Minibinder variants against the phosphocarrier protein HPr

The target is the bacterial phosphocarrier protein HPr: MIRKTIVIVNTLGMHARPATMIVKAATKYRSDFRLIKGDTEINGKSIMGVMTLAAEFGSELELVADGVDEEFLINEISELFASKFGEE

The starting design is a 90-residue minibinder: HLTKEERKRIERERAAKYVLDDIGMRIEIVENAFSSKNPMAQRLIEKLREQARRVVEMADNKATPAELEAYHLEIERDFKKALLAILAAQ

Folding the sequences together gives this model.
Amino acid sequence: MIRKTIVIVNTLGMHARPATMIVKAATKYRSDFRLIKGDTEINGKSIMGVMTLAAEFGSELELVADGVDEEFLINEISELFASKFGEE
Amino acid sequence: HLTKEERKRIERERAAKYVLDDIGMRIEIVENAFSSKNPMAQRLIEKLREQARRVVEMADNKATPAELEAYHLEIERDFKKALLAILAAQ
């Protein structure tokens, strides 16, 4: 199991397009994937879950991956956040 | 070399398109997640279409990118509330 804290650095935060990109990327992996914001934990492979999280610019998120490919999952999701989902 | 007015127009159109694309994706998400007979989901889709028309009106009235971004954040908050209400009713 890997836990990694990231900060949302894209200006508009985690809206429909970033949420779709996260779910699409995460569903390629066998590992379980959760996103945590404060006391709220959601399934990172569920578009409904990710959309209800609605994390804003500057928010801290904890990425939690658990499974055989957990490191690859965390790395890809981390890269999406770091690249601002191709946004400004 | 673009004029100041041309740059403002391009930035406004880009900002509006970004919001409209986001609205379209939200409509698709709701359509895929819920039955077409779910009245709460249908009402959310109708609201999103109304919001898309509002974005077009804002752009036609020369809204700034900042104004379009503020409206985009309002759309997000409204969507989250509506989506949570639909999920709670299940």

All structures and binding effects described here are predicted by computation, and none has been measured.

Trial 1 combines F34V, H72T and E76M in the binder and ranks worse than the starting design, which remains the incumbent. Originally, the loop residue F34 rests on target M48, while H72 and E76 in helix 3 meet target H15 and A54, respectively. The variant cannot be placed reliably on HPr. Shorter side chains at 34 and 72 may fall short of their partners, but no single replacement can be blamed.

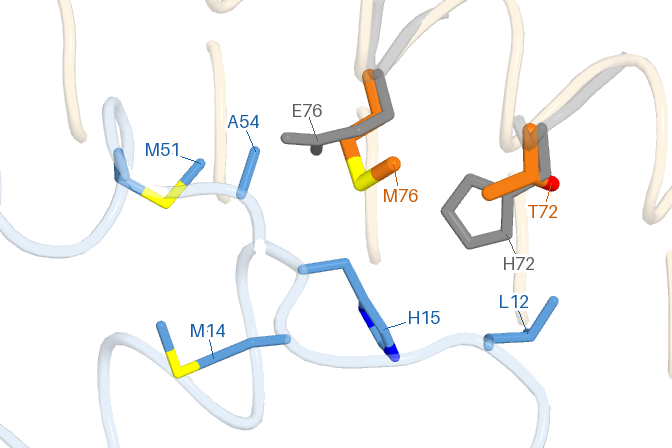
Binder E76M and H72T are overlaid on the incumbent's pose, with old side chains gray, new ones orange, and target L12, M14, H15, M51 and A54 blue. The close-ups each come from a single predicted structure, whose polar contacts are dashed; the description keeps to bonds found in a majority of the models.

In trial 2, Y18H, M25Y and H72S are together predicted to be deleterious. In helix 1, binder Y18 lies against target L12, H15 and E87, hydrogen bonding to H15 and E87, and binder M25 spans target A16, R17 and T20. The new arrangement is uncertain, though shrinking both 18 and 72 could leave target H15 poorly covered.

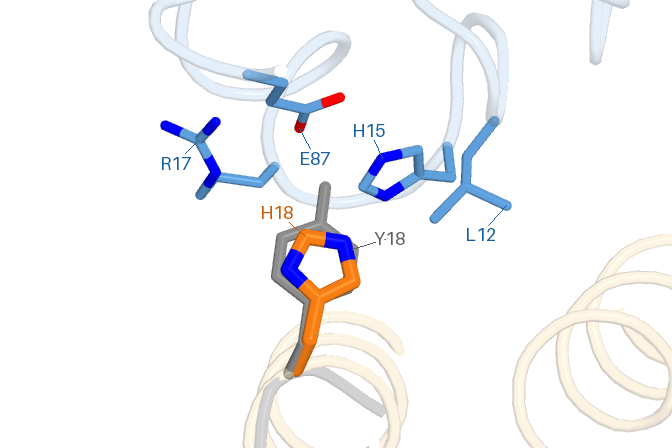
Binder Y18H is overlaid on the incumbent's pose near target L12, H15, R17 and E87.

Trial 3 makes L84G alone, and the modelled interaction gets weaker. Binder L84, in helix 3, touches target T52. No dependable complex emerges with glycine, which probably gives up that contact and may also loosen the helix.

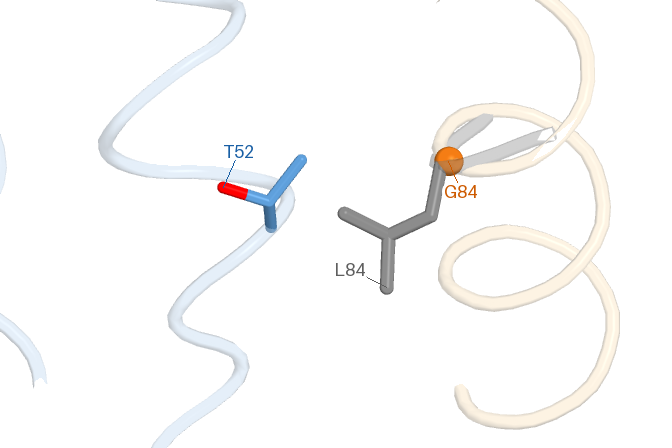
Binder L84G is superimposed on the incumbent beside target T52.

Trial 4, M25L, is predicted to be roughly neutral, so the incumbent keeps methionine. Leucine still contacts target A16 and R17 but no longer reaches T20. This suggests that a shorter hydrophobic side chain covers the useful part of this target helix.

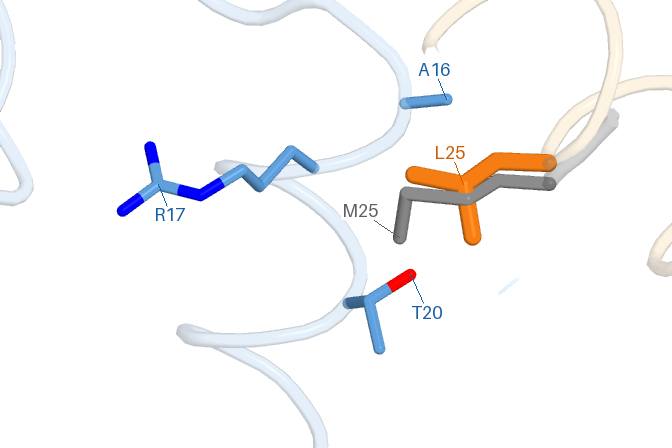
Binder M25L is shown with target A16, R17 and T20.

With R26G, trial 5 ranks worse. Binder R26 extends from helix 1 to lie against target A16 and M51. Both are nonpolar, so arginine seems to serve here as a packing surface. The variant's position is unresolved, but glycine would remove that surface and make the helix more flexible.

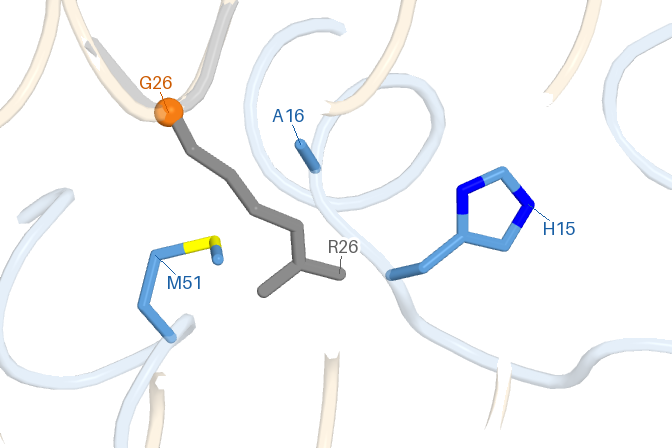
Binder R26G is laid onto the incumbent's pose with target H15, A16 and M51.

Trial 6 brings Y18R, A33I and L83I, and the modelled interaction weakens. Binder A33 in helix 1 and L83 in helix 3 both meet target M48, and L83 also touches target T52. Isoleucine branches close to the backbone and might crowd this patch, while arginine replaces the ring at 18 with a flexible, charged group. Without a trustworthy structure, these remain conjectures.

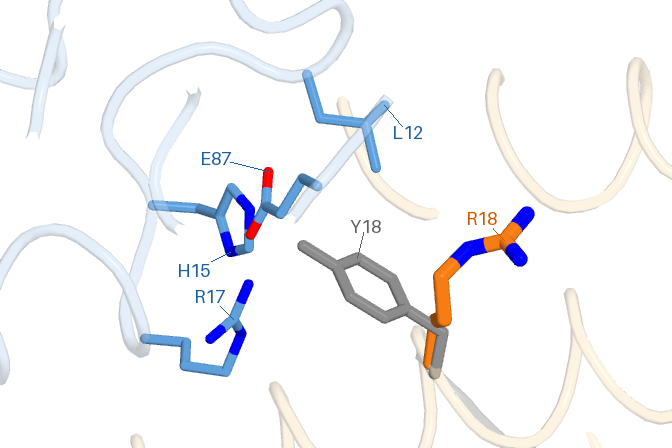
An overlay on the incumbent shows binder Y18R with target L12, H15, R17 and E87.

D22K, R26D and L84Y, in trial 7, are predicted to be deleterious as a set. Binder D22, in helix 1, hydrogen bonds to target H15 and to the backbone of target A16, at the start of a helix, where exposed amide groups generally welcome a carboxylate. Lysine would suit that spot poorly, although the variant has no settled placement and the other replacements may contribute.

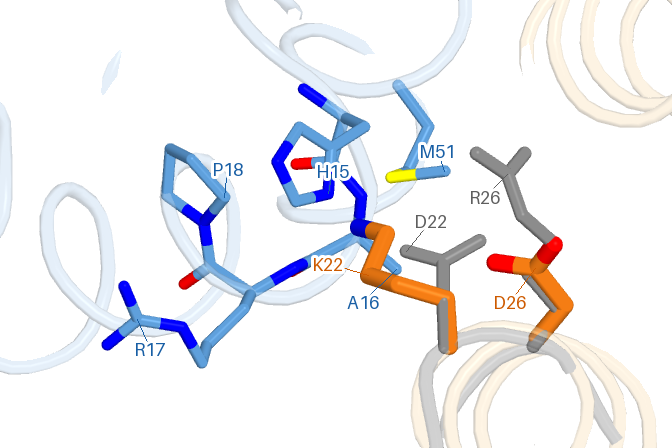
Binder D22K and R26D are superimposed on the incumbent near target H15, A16, R17, P18 and M51.

Trial 8 tests D22Y by itself and ranks worse. Its contacts cannot be assigned, but a large neutral ring is unlikely to reproduce aspartate's close hydrogen bonds to target H15 and the A16 backbone.

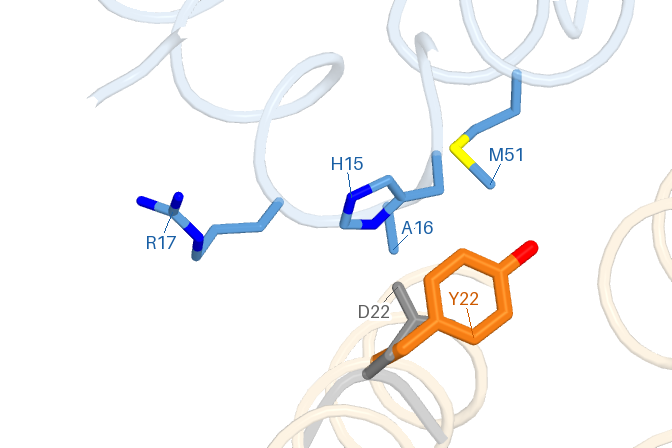
Binder D22Y is overlaid on the incumbent's pose beside target H15, A16, R17 and M51.

In trial 9, Y18Q, E69F and F79L weaken the modelled interaction. Besides removing the ring at 18, they alter helix 3, where binder E69 meets target L12 and binder F79 meets target M51. Leucine may cover that methionine less well than a broad aromatic face, but there is no reliable complex to check this against.

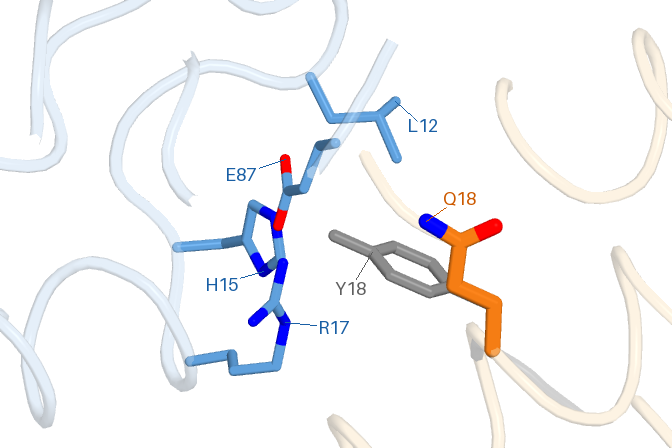
Binder Y18Q is laid onto the incumbent's pose with target L12, H15, R17 and E87.

Trial 10, I29L, is predicted to be deleterious. Binder I29, in helix 1, sits against target I47 and M51, and the leucine variant finds no well-defined position. Since the two residues share their size and hydrophobicity, the likely issue is shape, with this patch preferring isoleucine's branching.

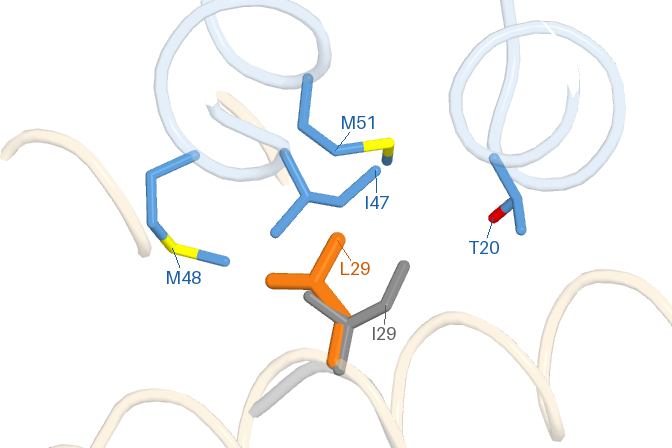
An overlay on the incumbent shows binder I29L among target T20, I47, M48 and M51.

D22V ranks worse in trial 11. Valine is close to aspartate in size, but its side chain cannot hydrogen bond to target H15 or the A16 backbone. The binding geometry is uncertain, yet alongside the lysine and tyrosine variants, this points to a need for aspartate's chemistry.

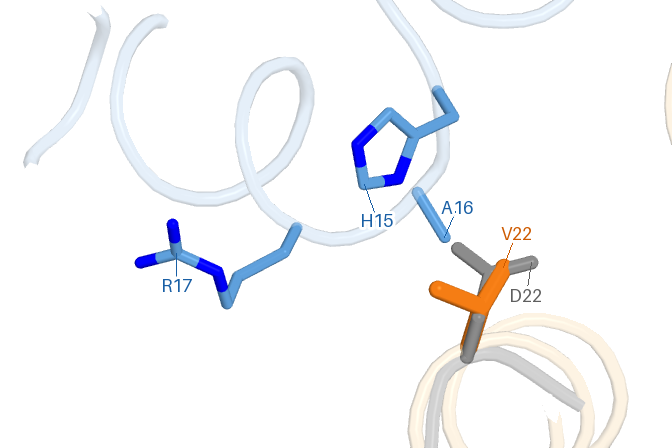
Binder D22V is superimposed on the incumbent near target H15, A16 and R17.

Trial 12 combines Y18S, E69I and K80L, and the modelled interaction gets weaker. Serine is probably too short to span target L12, H15 and E87 as tyrosine does. Binder K80, in helix 3, lies against target T52, and leucine would remove its charged tip. The new contacts are unknown and the effects cannot be separated.

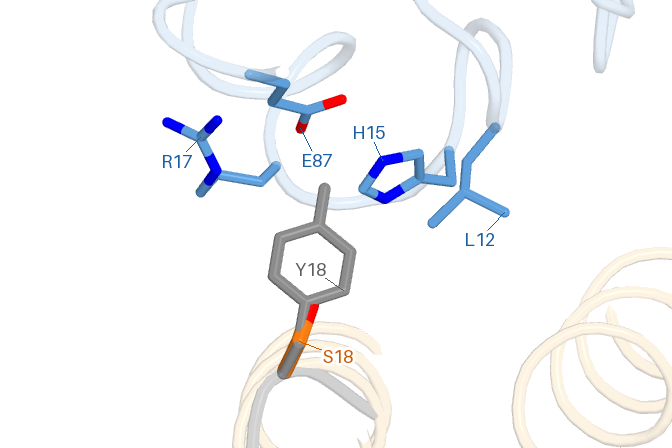
Binder Y18S is overlaid on the incumbent's pose beside target L12, H15, R17 and E87.

For trial 13, R26Y is predicted to be deleterious. As with glycine, no convincing complex results. Bulk alone apparently cannot stand in for arginine against target A16 and M51, so its flexibility or charge may matter.

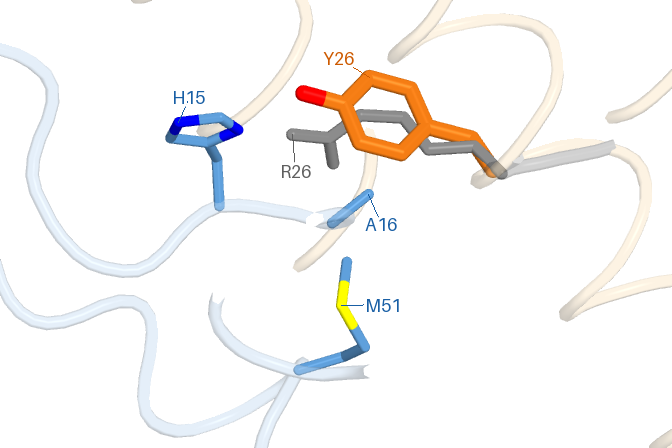
Binder R26Y is laid onto the incumbent's pose with target H15, A16 and M51.

Trial 14 brings Y18M, A33G and P65K, ranks better, and becomes the incumbent. Binder M18 keeps the contact with target L12 but gives up tyrosine's hydrogen bonds, and binder G33 only grazes target M48. In helix 3, where P65 has no consistent partner, K65 forms a salt bridge with target E88. That charge pair, and perhaps the removal of a helical proline, could explain the gain, though no replacement is isolated. The hydrogen bonds at 18 appear dispensable in this setting.

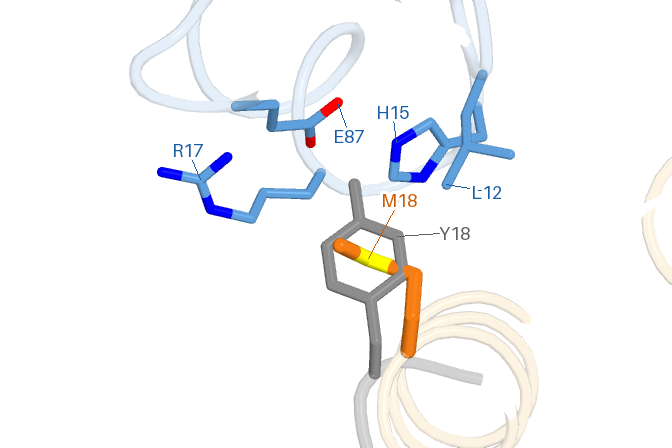
Binder Y18M is shown with target L12, H15, R17 and E87.

M25E, F34L and L84A, in trial 15, rank far worse than the new incumbent. Glutamate would put a charge where methionine covers target A16 and R17, while the other replacements trim the hydrophobic surface offered to target M48 and T52. The variant cannot be positioned with confidence, but losses in several places could plausibly add up.

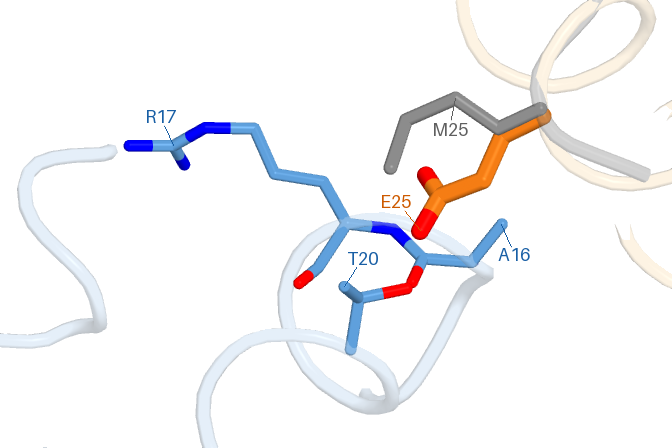
An overlay on the incumbent shows binder M25E with target A16, R17 and T20.

Trial 16 makes E76T alone, ranks far better, and is carried forward. Glutamate at 76 touches target A54, whereas threonine sits against target H15. Elsewhere, binder D22 gains contact with target A16 and a hydrogen bond to the backbone of target R17. Binder M18 shifts from target L12 to E87, and binder R26 and I29 lose touch with target M51. The smaller, uncharged residue may let the binder settle around the histidine and seat D22 more fully at the start of the target helix.

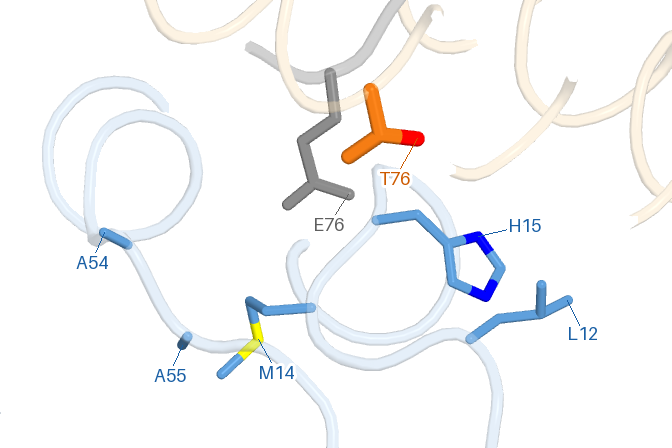
Binder E76T is shown among target L12, M14, H15, A54 and A55.

In trial 17, M25L, H72F and L84K strengthen the modelled interaction, and all are kept. Each position retains its partners: target A16 and R17 for L25, target L12 and H15 for F72, and target T52 for K84. Binder M18 returns from target E87 to L12, and a salt bridge between binder R77 and target E56 is lost. These contacts do not readily explain the gain. Phenylalanine may offer a better nonpolar face, and M25L is about neutral in trial 4, but the credit belongs to the set.

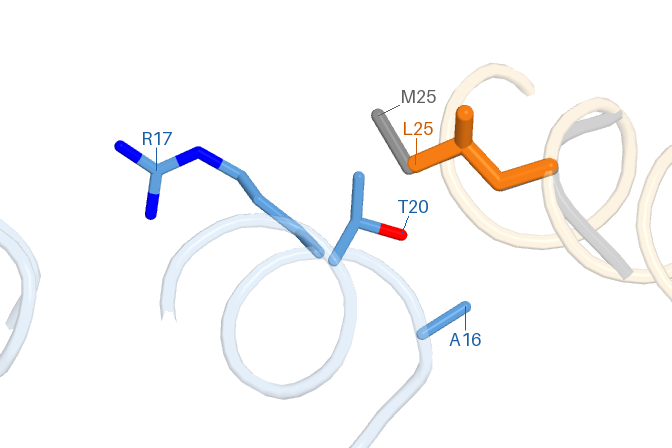
Binder M25L is shown beside target A16, R17 and T20.

The best design carries Y18M, M25L, A33G, P65K, H72F, E76T and L84K, ranks far better than the start, and has a confidently predicted interface: HLTKEERKRIERERAAKMVLDDIGLRIEIVENGFSSKNPMAQRLIEKLREQARRVVEMADNKATKAELEAYFLEITRDFKKALKAILAAQ

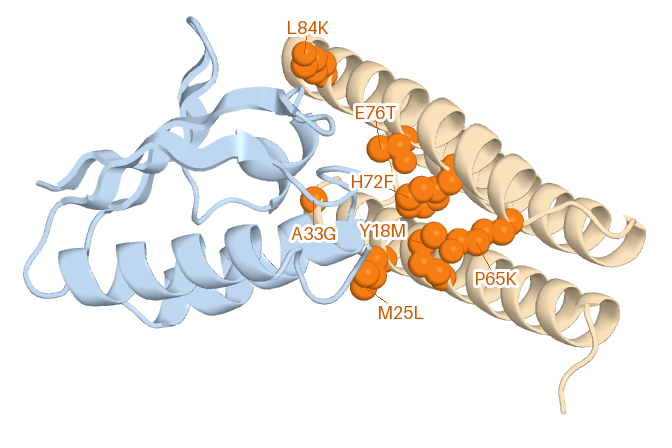
The whole final complex shows the target in pale blue and the binder in pale orange, with side chains that differ from the start as orange spheres.

The predictions favor a binder organized around target H15 and the helix beginning just after it. Binder position 22 is best left as aspartate, which hydrogen bonds to that histidine and to the backbone of target A16 and R17. Threonine at 76, against the same histidine, gives the clearest gain from a single replacement. Around this polar center, the favored design has hydrophobic side chains: M18 and F72 on target L12, and L25 on target A16 and R17, where methionine also serves.

On the target patch formed by I47, M48, M51 and T52, the predictions favor isoleucine at binder position 29. Binder F34, F79 and L83 also cover this patch, and K80 hydrogen bonds to the backbone of target M14, M51 and L53, although these positions are tested only in combinations. Leucine or lysine at 84 reaches target T52, and lysine at 65 pairs with target E88.

The replacements to avoid, on the same predicted evidence, are those that remove the carboxylate at 22, change the branching at 29, or put glycine at 84. Glycine and tyrosine at 26 are also disfavored in the starting design, even though R26 has no steady target contact in the final one. Glutamate at 25 is suspect, but only as part of a set.